The target was a bacterial protein containing a barstar (barnase inhibitor) domain. Its binding site spanned helices, strands and loops, with a hydrophobic patch accompanied by an acidic loop and exposed arginines. The binder was an antibody Fv, with residues numbered sequentially along each chain. All structures were predicted, and all binding outcomes were computed from them rather than measured.

Target sequence: MPHTATADPFGPVIFTYSRRQAIEDGVLVDVTEAAREAGFRIPVALSRNAWNRLVALPDGYRGFQDEAGRLWDVLWMARHHALRAADSDRVTMCVLVRDVRKDLRDSDRPPRRHFPIVAIGPGDHAEPVITIMFPEDD

Starting VH and VL sequences: VH: QVQLVQSGAEVKKPGASVKVSCKAFGYTFTKYPMHWVRQAPGQGLEWVGWILAYNGETNYAQKFQGRVTMTRDTSISTAYMELSRLRSDDTAVYYCARLHRLEPYFDIWGQGTMVTVSS VL: DIQMTQSPSSVSASVGDRVTIACRASESVSIYLNWYQQRPGKAPQLLIYAASDLDSGVPSRFSGSGSGTDFTLTINSLQPEDFATYYCQQSYKSPFTFGGGTKLEIK

Structure prediction before any mutation:
């Protein structure tokens, strides 16, 4: 969890954990460029956990999915839900993800539903930014 | 429906302070950053700073550091900008502006508050 | 701070003319460049965001282009209502600075 620090007018800020730092540390995965293709005009990131659960494919994967396609599905659904969320700063979205078996092939079962959160809030410069994450990542 | 309504025009002497209010209607005040922009007569737009309505965090342009204070009262959905030690070149229309939730632009502007500083 | 340089400072033009206004940032602002129109006595109004996306209801005679540091606003076939002052503004990082403005006047 990021820490919030209180600014002291006579001393240095003790600790703040910025969005830029979170991206540099790998806590957030910056997907802004891909998100632009899906119609976003603001920065977008996934938590590491959301990336691993929704997008990442294991080393040695032998199926027909790719990470770009899985990321597209996430971003498309995130934008759809954000646009419909009226004035809400957090929205649960639904996205379908096909499982990968232990033998590194695609599951024959129907894709499973996942319910990450689309969080809309200020970035380091008060600009609107989106973070796609699961509740435990907060 | 969605609008920002600012306090009325002010006339001040050099050295005084002015506090301009900006009341939000028709949206959830705490979910949008509020920016302040000024415009001297016949001149362009100048960014003054922002306040995050939900927690009160602020950021000011360097030129105003030490003279400007931005606050808000979430119970009445109102943002404030106070400028102290006024001088004649602070004469301007002061606008509040809401940053859009999903797009990086100011989508709603207040009507402006004329502040005149005359010696 | 990111400096926004806008040119020309004024343009005299006739209805039906094509006008191009330039905006340059002192460092990259990616696509985070907006254009506002301001009529005398009124607050600015958004025309274009994200360098090239028209705001809802803005006529198609307005277009924006560019990324990084160099941006343009083009108005094709000027109409009487287009005579106003135009500002570019970066929304990449604080302070969200504006260009100096371009006043478009009837010839």
């Amino acid at each position: 969890m990021p820490h919030t620090a209180t600014a002291d007018p006579f001393g240095p800020v003790i600790f703040t954990y910025s969005r830029r730092q979170a991206i540099e540390d790998g806590v957030l995965v910056d997907v802004t460029e891909a998100a632009r293709e899906a119609g976003f005009r603001i920065p977008v990131a996934l938590s590491r956990n959301a990336w691993n659960r929704l997008v990442a494919l294991p080393d040695g994967y032998r199926g027909f999915q790719d990470e770009a396609g899985r990321l597209w599905d996430v971003l498309w659904m995130a934008r759809h839900h954000a646009l419909r969320a009226a004035d809400s700063d957090r929205v649960t979205m639904c996205v379908l993800v096909r499982d990968v078996r232990k033998d590194l092939r695609d599951s024959d079962r129907p894709p499973r539903r996942h319910f990450p959160i689309v969080a809309i809030g200020p970035g380091d410069h008060a600009e609107p930014v989106i973070t796609i994450m699961f509740p435990e990542d907060d | 429906q969605v609008q920002l309504v600012q306090s009325g025009a002010e006339v001040k002497k050099p050295g005084a302070s002015v506090k301009v209010s900006c009341k939000a209607f028709g949206y959830t005040f705490t979910k949008y950053p509020m920016h302040w922009v000024r415009q001297a007569p016949g001149q362009g737009l100048e960014w003054v700073g922002w306040i995050l309505a939900y927690n009160g965090e602020t950021n000011y342009a360097q030129k105003f550091q030490g003279r400007v204070t931005m606050t808000r009262d979430t119970s009445i959905s109102t943002a404030y900008m106070e400028l102290s030690r006024l001088r004649s070149d602070d004469t301007a229309v002061y606008y509040c502006a809401r940053l859009h939730r999903l797009e990086p632009y100011f989508d709603i502007w207040g009507q402006g508050t004329m502040v005149t500083v005359s010696s | 701070d990111i400096q926004m340089t806008q040119s020309p400072s004024s343009v005299s033009a006739s209805v039906g003319d094509r006008v191009t206004i330039a905006c340059r940032a002192s460092e990259s602002v990616s696509i985070y460049l907006n254009w506002y129109q301001q009529r005398p006595g009124k607050a600015p109004q958004l025309l274009i965001y994200a360098a090239s996306d028209l705001d809802s209801g803005v006529p198609s005679r307005f277009s924006g282009s560019g990324s990084g540091t160099d941006f343009t606003l083009t108005i094709n076939s000027l109409q009487p209502e287009d005579f106003a002052t135009y500002y570019c503004q970066q929304s990449y990082k604080s302070p969200f600075t504006f260009g100096g403005g371009t006043k478009l006047e009837i010839k």

Binder residues are marked VH or VL, and residues without a chain label belong to the target. Each step was made on the running best and compared with it.

The first step changed VH Tyr54 to Lys in CDR-H2, and the binder was predicted to bind better. The tyrosine had rested against Pro122, whereas the lysine made no lasting contact. Elsewhere, VH Arg101 gained a hydrogen bond to the backbone of Ala82, so the benefit may have been indirect. The edit was carried forward.

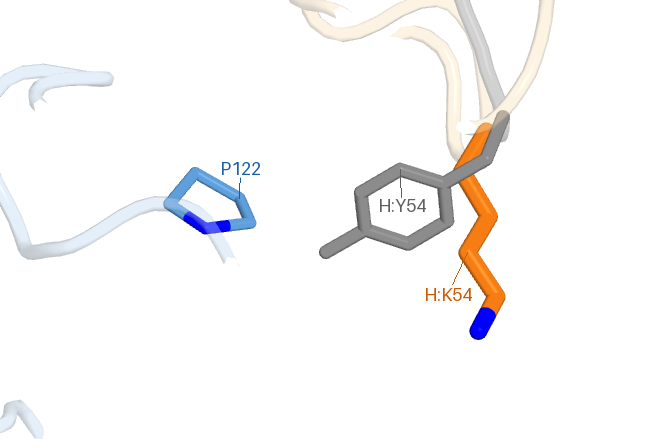
VH Tyr54 to Lys near Pro122, with the old side chain in gray, the new one in orange and the target in blue. The close-ups each come from a single predicted structure, whose polar contacts are dashed; the discussion ignores those that don't recur across predictions.

The second step paired VH Pro33 to Val in CDR-H1 with VH His100 to Ser in CDR-H3, and the computed result was a gain over the running best. Valine kept the proline's contact with Ala126, and serine, like histidine, only grazed Pro128. The contacts shifted elsewhere: VH Arg101 exchanged its bond to the Ala82 backbone for one to the Asp87 backbone and formed a salt bridge with Asp89, while VH Pro104 settled against Arg41. His125 lost its packing with VL Lys93 and a hydrogen bond from the VL Ser94 backbone. The edits may have let CDR-H3 sit more favorably, although neither could be credited alone. Both were kept.

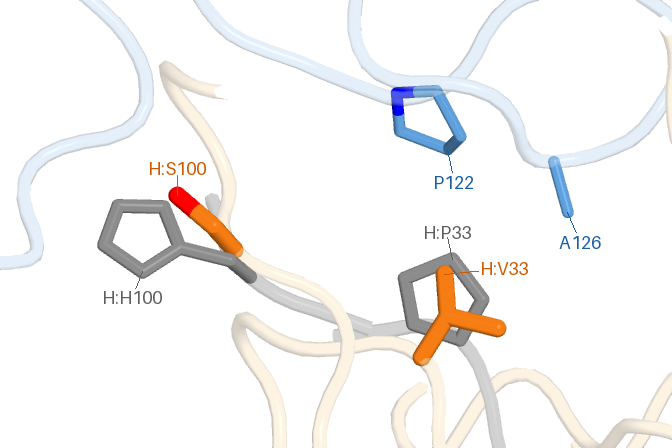
VH Pro33 to Val and VH His100 to Ser, with target Pro122 and Ala126.

With VH Tyr32 to Phe in CDR-H1 and VH Leu52 to Ser in CDR-H2, modelled affinity declined sharply. The tyrosine had packed against Asp87 and hydrogen-bonded to it, and the leucine had covered Pro122. The variant could not be placed reliably on the target, leaving its contacts unknown. Phenylalanine lacks the hydroxyl for that bond and serine offers little nonpolar surface, so either edit could have been responsible. Neither was retained.

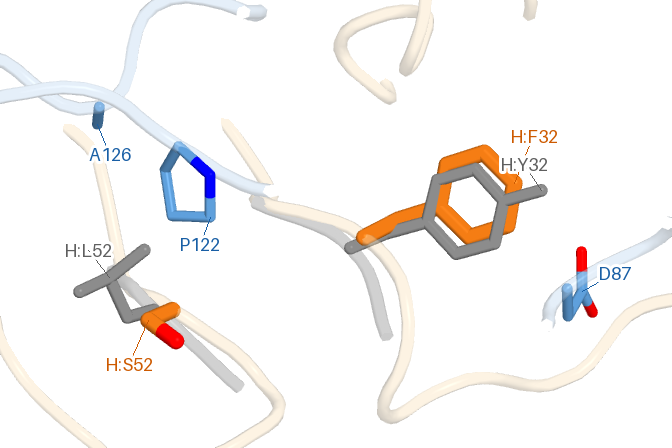
VH Tyr32 to Phe and VH Leu52 to Ser, overlaid on the earlier pose, with target Asp87, Pro122 and Ala126.

The fourth step concerned VL Tyr32 to Gln in CDR-L1. It greatly harmed predicted binding and was discarded. The tyrosine had lightly brushed Thr32, Arg36, Arg41 and Ile42. Glutamine formed a hydrogen bond to the Arg41 backbone, while the salt bridge between VH Arg101 and Asp89 disappeared. These changes did not clearly explain so large a loss, although the broad ring may have supplied a fit that a flexible amide could not.

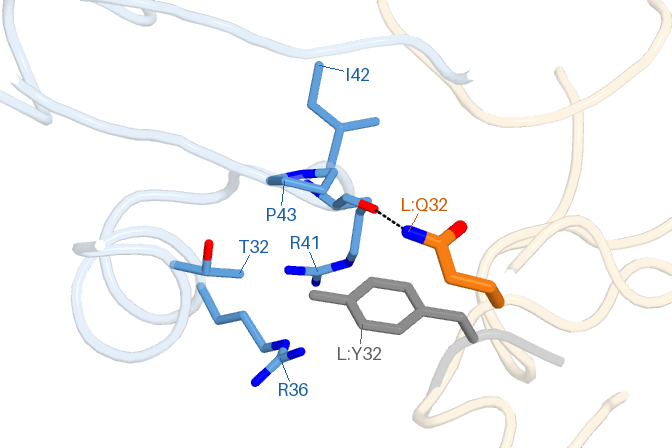
VL Tyr32 to Gln, with target Thr32, Arg36, Arg41, Ile42 and Pro43.

When it came to VH Leu99 to Asn in CDR-H3 and VL Ser94 to Leu in CDR-L3, predicted binding became far worse. VH Leu99 had lain against Pro128, while VL Ser94 had scarcely reached His125. No dependable complex emerged. A polar amide was plausibly a poor partner for the proline ring, but this step did not separate the edits, and both were dropped.

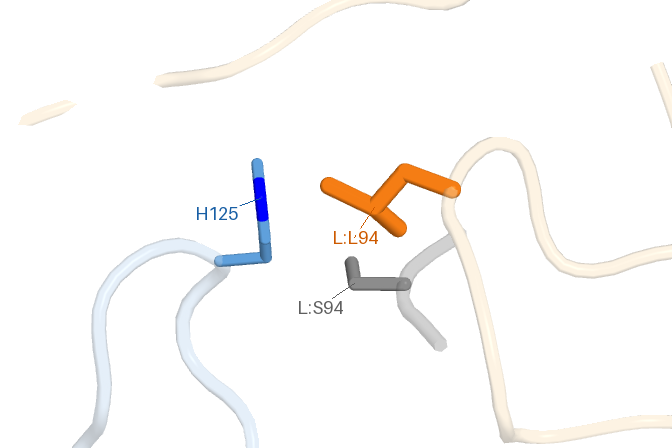
VL Ser94 to Leu, overlaid on the earlier pose, with target His125.

Once VH Leu102 was changed to Asp in CDR-H3 and VL Ser30 to Met in CDR-L1, the binder was expected to bind far worse. The leucine had occupied the hydrophobic patch of Ala82, Leu83 and Ile120, and the serine had hydrogen-bonded to Arg36. The new binding geometry was uncertain, but burying a carboxylate among nonpolar groups is generally costly, and methionine lacks the serine hydroxyl. The running best stood.

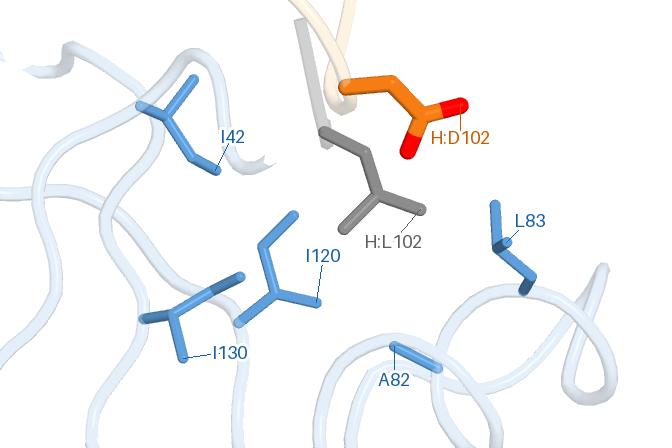
VH Leu102 to Asp, with target Ile42, Ala82, Leu83, Ile120 and Ile130.

VL Ser94 to Leu was then examined alone, and the computed result was a loss relative to the running best. Leucine turned a marginal contact with His125 into packing, but VH Lys31 no longer packed against Asp87. Added bulk at this edge may have displaced the binder elsewhere, and the edit was not kept. The loss was smaller than in the fifth step, suggesting that VH Leu99 to Asn had done additional harm there.

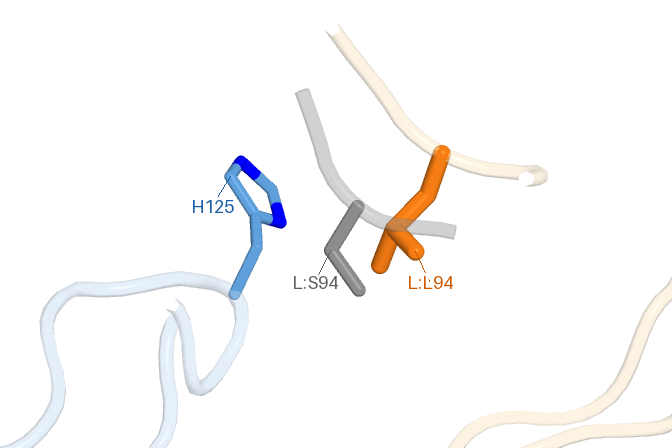
VL Ser94 to Leu beside target His125.

For VH Ser100 to Lys in CDR-H3, modelled affinity fell steeply. The serine had made only glancing contact with Pro128, and the variant had no reliable placement, so the contacts did not explain the result. Since histidine and serine had both been accommodated, the length or charge of lysine may have disturbed the loop. Serine was retained.

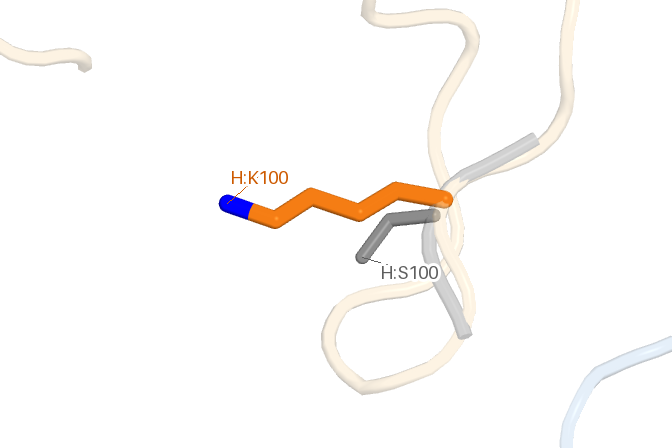
VH Ser100 to Lys, with no target residue near enough to be drawn.

The ninth step combined VL Ile31 to Leu in CDR-L1 with VL Ala50 to Glu in CDR-L2. The pair severely weakened predicted binding and was set aside. The isoleucine had leaned on Arg36 and the alanine on Arg41. Although glutamate might seem a natural partner for arginine, no credible complex supported such a pairing. It may have been too large for the space, or the altered branching of leucine may have spoiled the fit at Arg36.

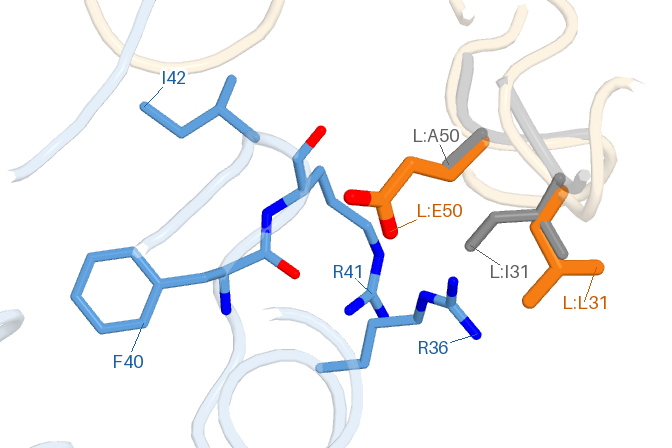
VL Ala50 to Glu and VL Ile31 to Leu, overlaid on the earlier pose, with target Arg36, Phe40, Arg41 and Ile42.

In the case of VH Pro104 to Leu in CDR-H3 and VL Ser94 to Asp, computed binding grew much worse. The proline had sat against Arg41 and Ile42, and the serine at the fringe of His125. The variant's contacts could not be established. Removing proline may have loosened the loop, though a penalty from the new charge in CDR-L3 was also possible. Neither edit went forward.

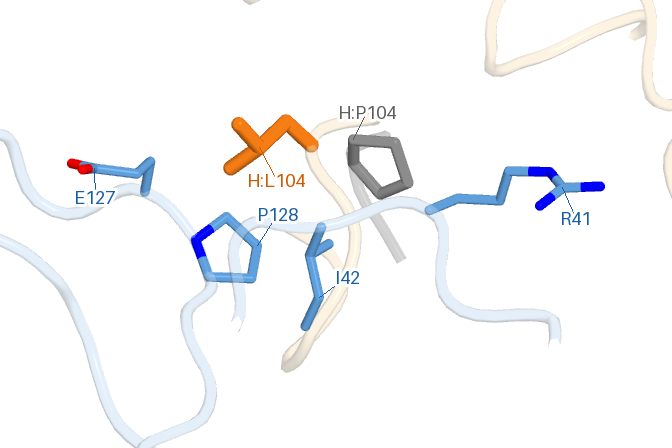
VH Pro104 to Leu, overlaid on the earlier pose, with target Arg41, Ile42, Glu127 and Pro128.

With VH Leu99 to Glu and VH Arg101 to Leu, both in CDR-H3, the binder was predicted to bind far more poorly. The arginine had hydrogen-bonded to the backbones of Ala86, Asp87, Ser88 and Ile120 and paired with Asp89, none of which a leucine side chain can do. Glutamate, meanwhile, would have replaced the nonpolar contact on Pro128 with a charge near Glu127. Either change could have accounted for the lack of a well-defined complex, and both were rejected.

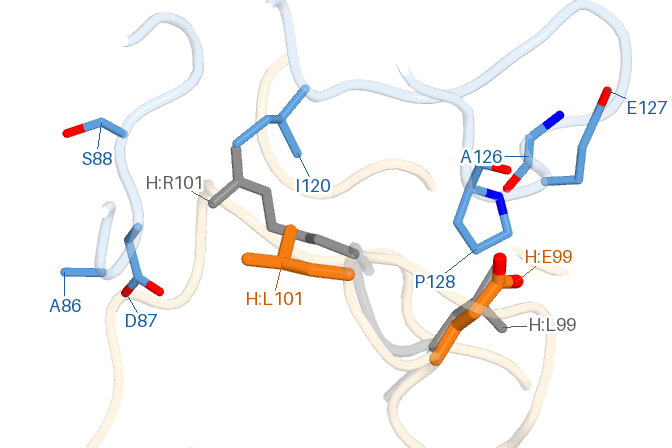
VH Arg101 to Leu and VH Leu99 to Glu, overlaid on the earlier pose, with target Ala86 through Ser88, Ile120 and Ala126 through Pro128.

The twelfth step examined VH Leu52 to Ile with VL Ala50 to Asn, and the predicted result was a large loss. The original side chains had met Pro122 and Arg41, respectively, and the variant's orientation was unresolved. Isoleucine branches closer to the backbone than leucine, and asparagine is larger and more polar than alanine, so either could have upset a close fit. Both positions had appeared in earlier unfavorable pairs, again without being isolated. The running best was unchanged.

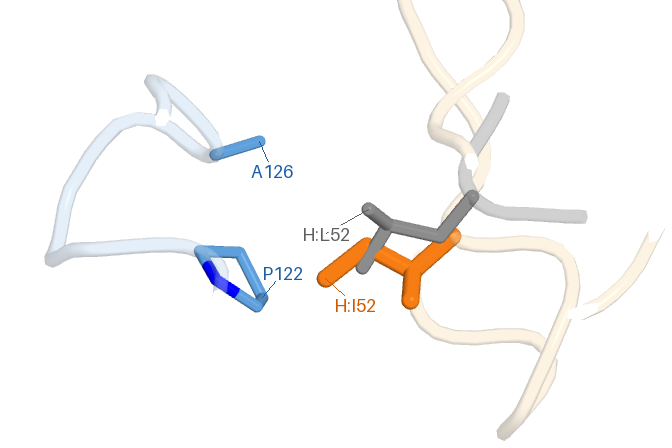
VH Leu52 to Ile, with target Pro122 and Ala126.

After the edit of VH Trp50 to Ile in CDR-H2, computed affinity dropped far below that of the running best. The indole had lain against Ala126, and without it no trustworthy binding mode was found. This single edit suggested that a broad, flat surface mattered here and that hydrophobicity alone was insufficient. Tryptophan stayed.

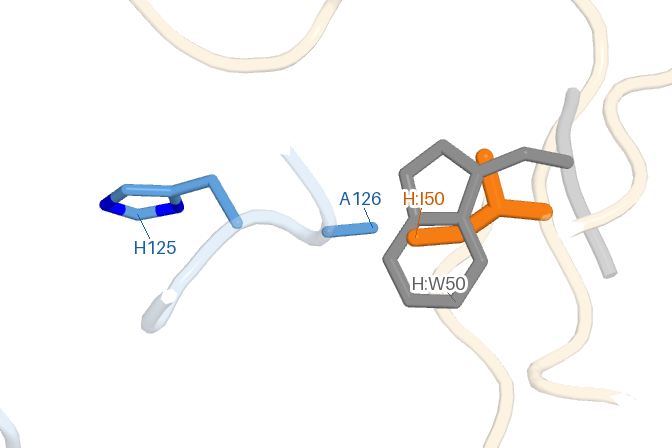
VH Trp50 to Ile, with target His125 and Ala126.

The next step joined VH Arg101 to Leu with VL Ser94 to Leu. This hurt predicted binding greatly and was not carried forward. The complex was poorly defined, but leucine could not have reproduced the arginine's polar bonds to the acidic loop. Because the VL edit beside His125 had cost less alone, the additional damage probably came from losing the arginine.

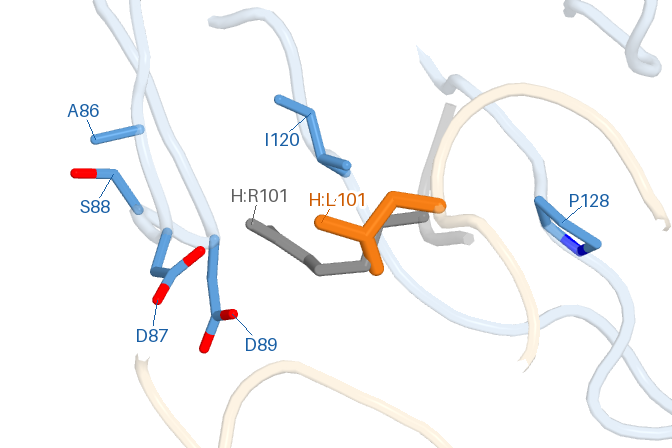
VH Arg101 to Leu, overlaid on the earlier pose, with target Ala86 through Asp89, Ile120 and Pro128.

As for VH Glu103 to Asp in CDR-H3, again with VL Ser94 to Leu, modelled binding became far worse. The glutamate had only skirted Arg41, Ile42, Arg79 and Pro128, and the variant gave no usable geometry. The loss exceeded that of the VL edit alone, implicating the aspartate. A shorter side chain may have held the charge less favorably near the arginines, though such faint contacts left the cause unclear. Both edits were abandoned.

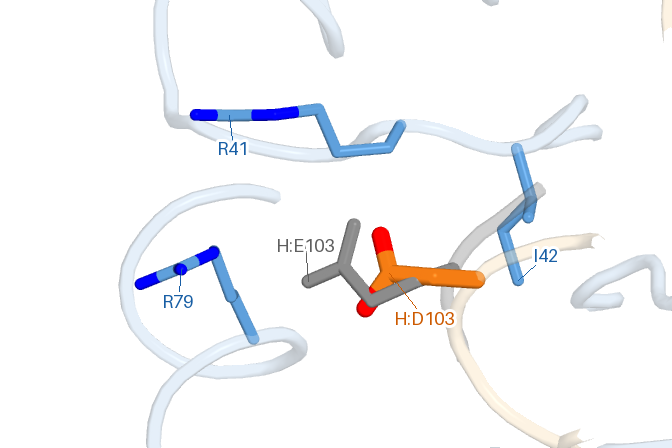
VH Glu103 to Asp, with target Arg41, Ile42 and Arg79.

When VL Ser91 was changed to Leu and VL Phe96 to Tyr, both in CDR-L3, the binder was predicted to bind better. The phenylalanine had packed against Glu127, whereas tyrosine hydrogen-bonded to the His125 backbone, and VL Lys93 regained its contact with His125. Neither residue at VL position 91 engaged the target steadily. The added hydroxyl offered a plausible explanation, but an indirect contribution from leucine could not be excluded. Both edits were kept.

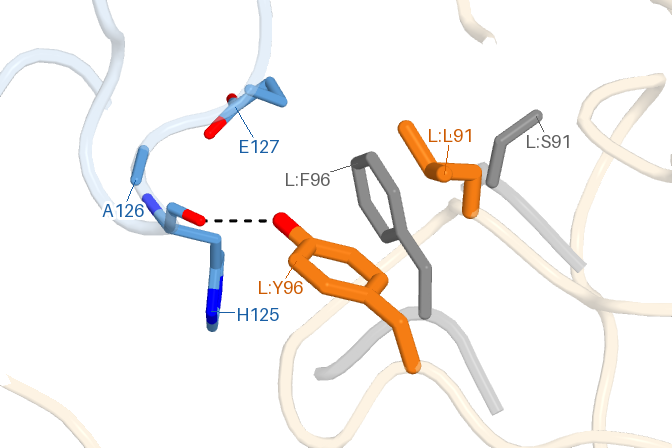
VL Phe96 to Tyr and VL Ser91 to Leu, with the old binder overlaid on the new pose, beside target His125, Ala126 and Glu127.

This variant was the best overall. It carried VH Tyr54 to Lys, VH Pro33 to Val, VH His100 to Ser, VL Ser91 to Leu and VL Phe96 to Tyr. Its interface was modelled with confidence, and its predicted binding ranked far above that of the start.

Final VH and VL sequences: VH: QVQLVQSGAEVKKPGASVKVSCKAFGYTFTKYVMHWVRQAPGQGLEWVGWILAKNGETNYAQKFQGRVTMTRDTSISTAYMELSRLRSDDTAVYYCARLSRLEPYFDIWGQGTMVTVSS VL: DIQMTQSPSSVSASVGDRVTIACRASESVSIYLNWYQQRPGKAPQLLIYAASDLDSGVPSRFSGSGSGTDFTLTINSLQPEDFATYYCQQLYKSPYTFGGGTKLEIK

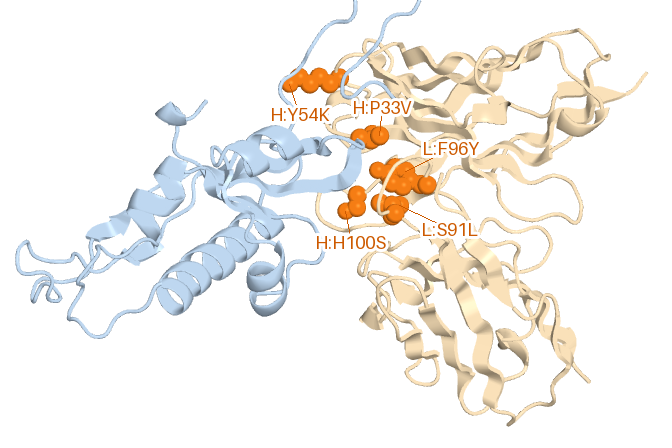
The whole final complex, with the target in pale blue, the binder in pale orange and side chains that differ from the start as orange spheres.

Taken together, the predictions favored a CDR-H3 that combined polar anchoring with nonpolar packing. VH Arg101 bonded to the backbone of the acidic loop, while VH Leu99 met Pro128, VH Leu102 covered the hydrophobic patch and VH Pro104 lay against Arg41 and Ile42. Hydrogen bonds from VH Thr28 and VH Tyr32 to Asp87, and a salt bridge from VH Lys31 to Asp89, completed the hold on the acidic loop. From Pro122 to Ala126, the preferred partners were the large ring of VH Trp50, the aliphatic VH Val33 and VH Leu52, and the hydrogen-bonding VL Tyr96. The region around Arg36 and Arg41 was met by VL Ser30, VL Ile31, the aromatic VL Tyr32, the small VL Ala50 and the acidic VL Asp53.

Single edits argued most directly against giving up the rings of VH Trp50 and VL Tyr32, and against lysine at VH position 100 or leucine at VL position 94, whereas the ring at VH position 54 was dispensable. Less directly, paired edits argued against removing VH Arg101, shortening VH Glu103, enlarging VL Ala50 or making the contacting leucines polar. The predictions favored preserving this core and adjusting the residues around it.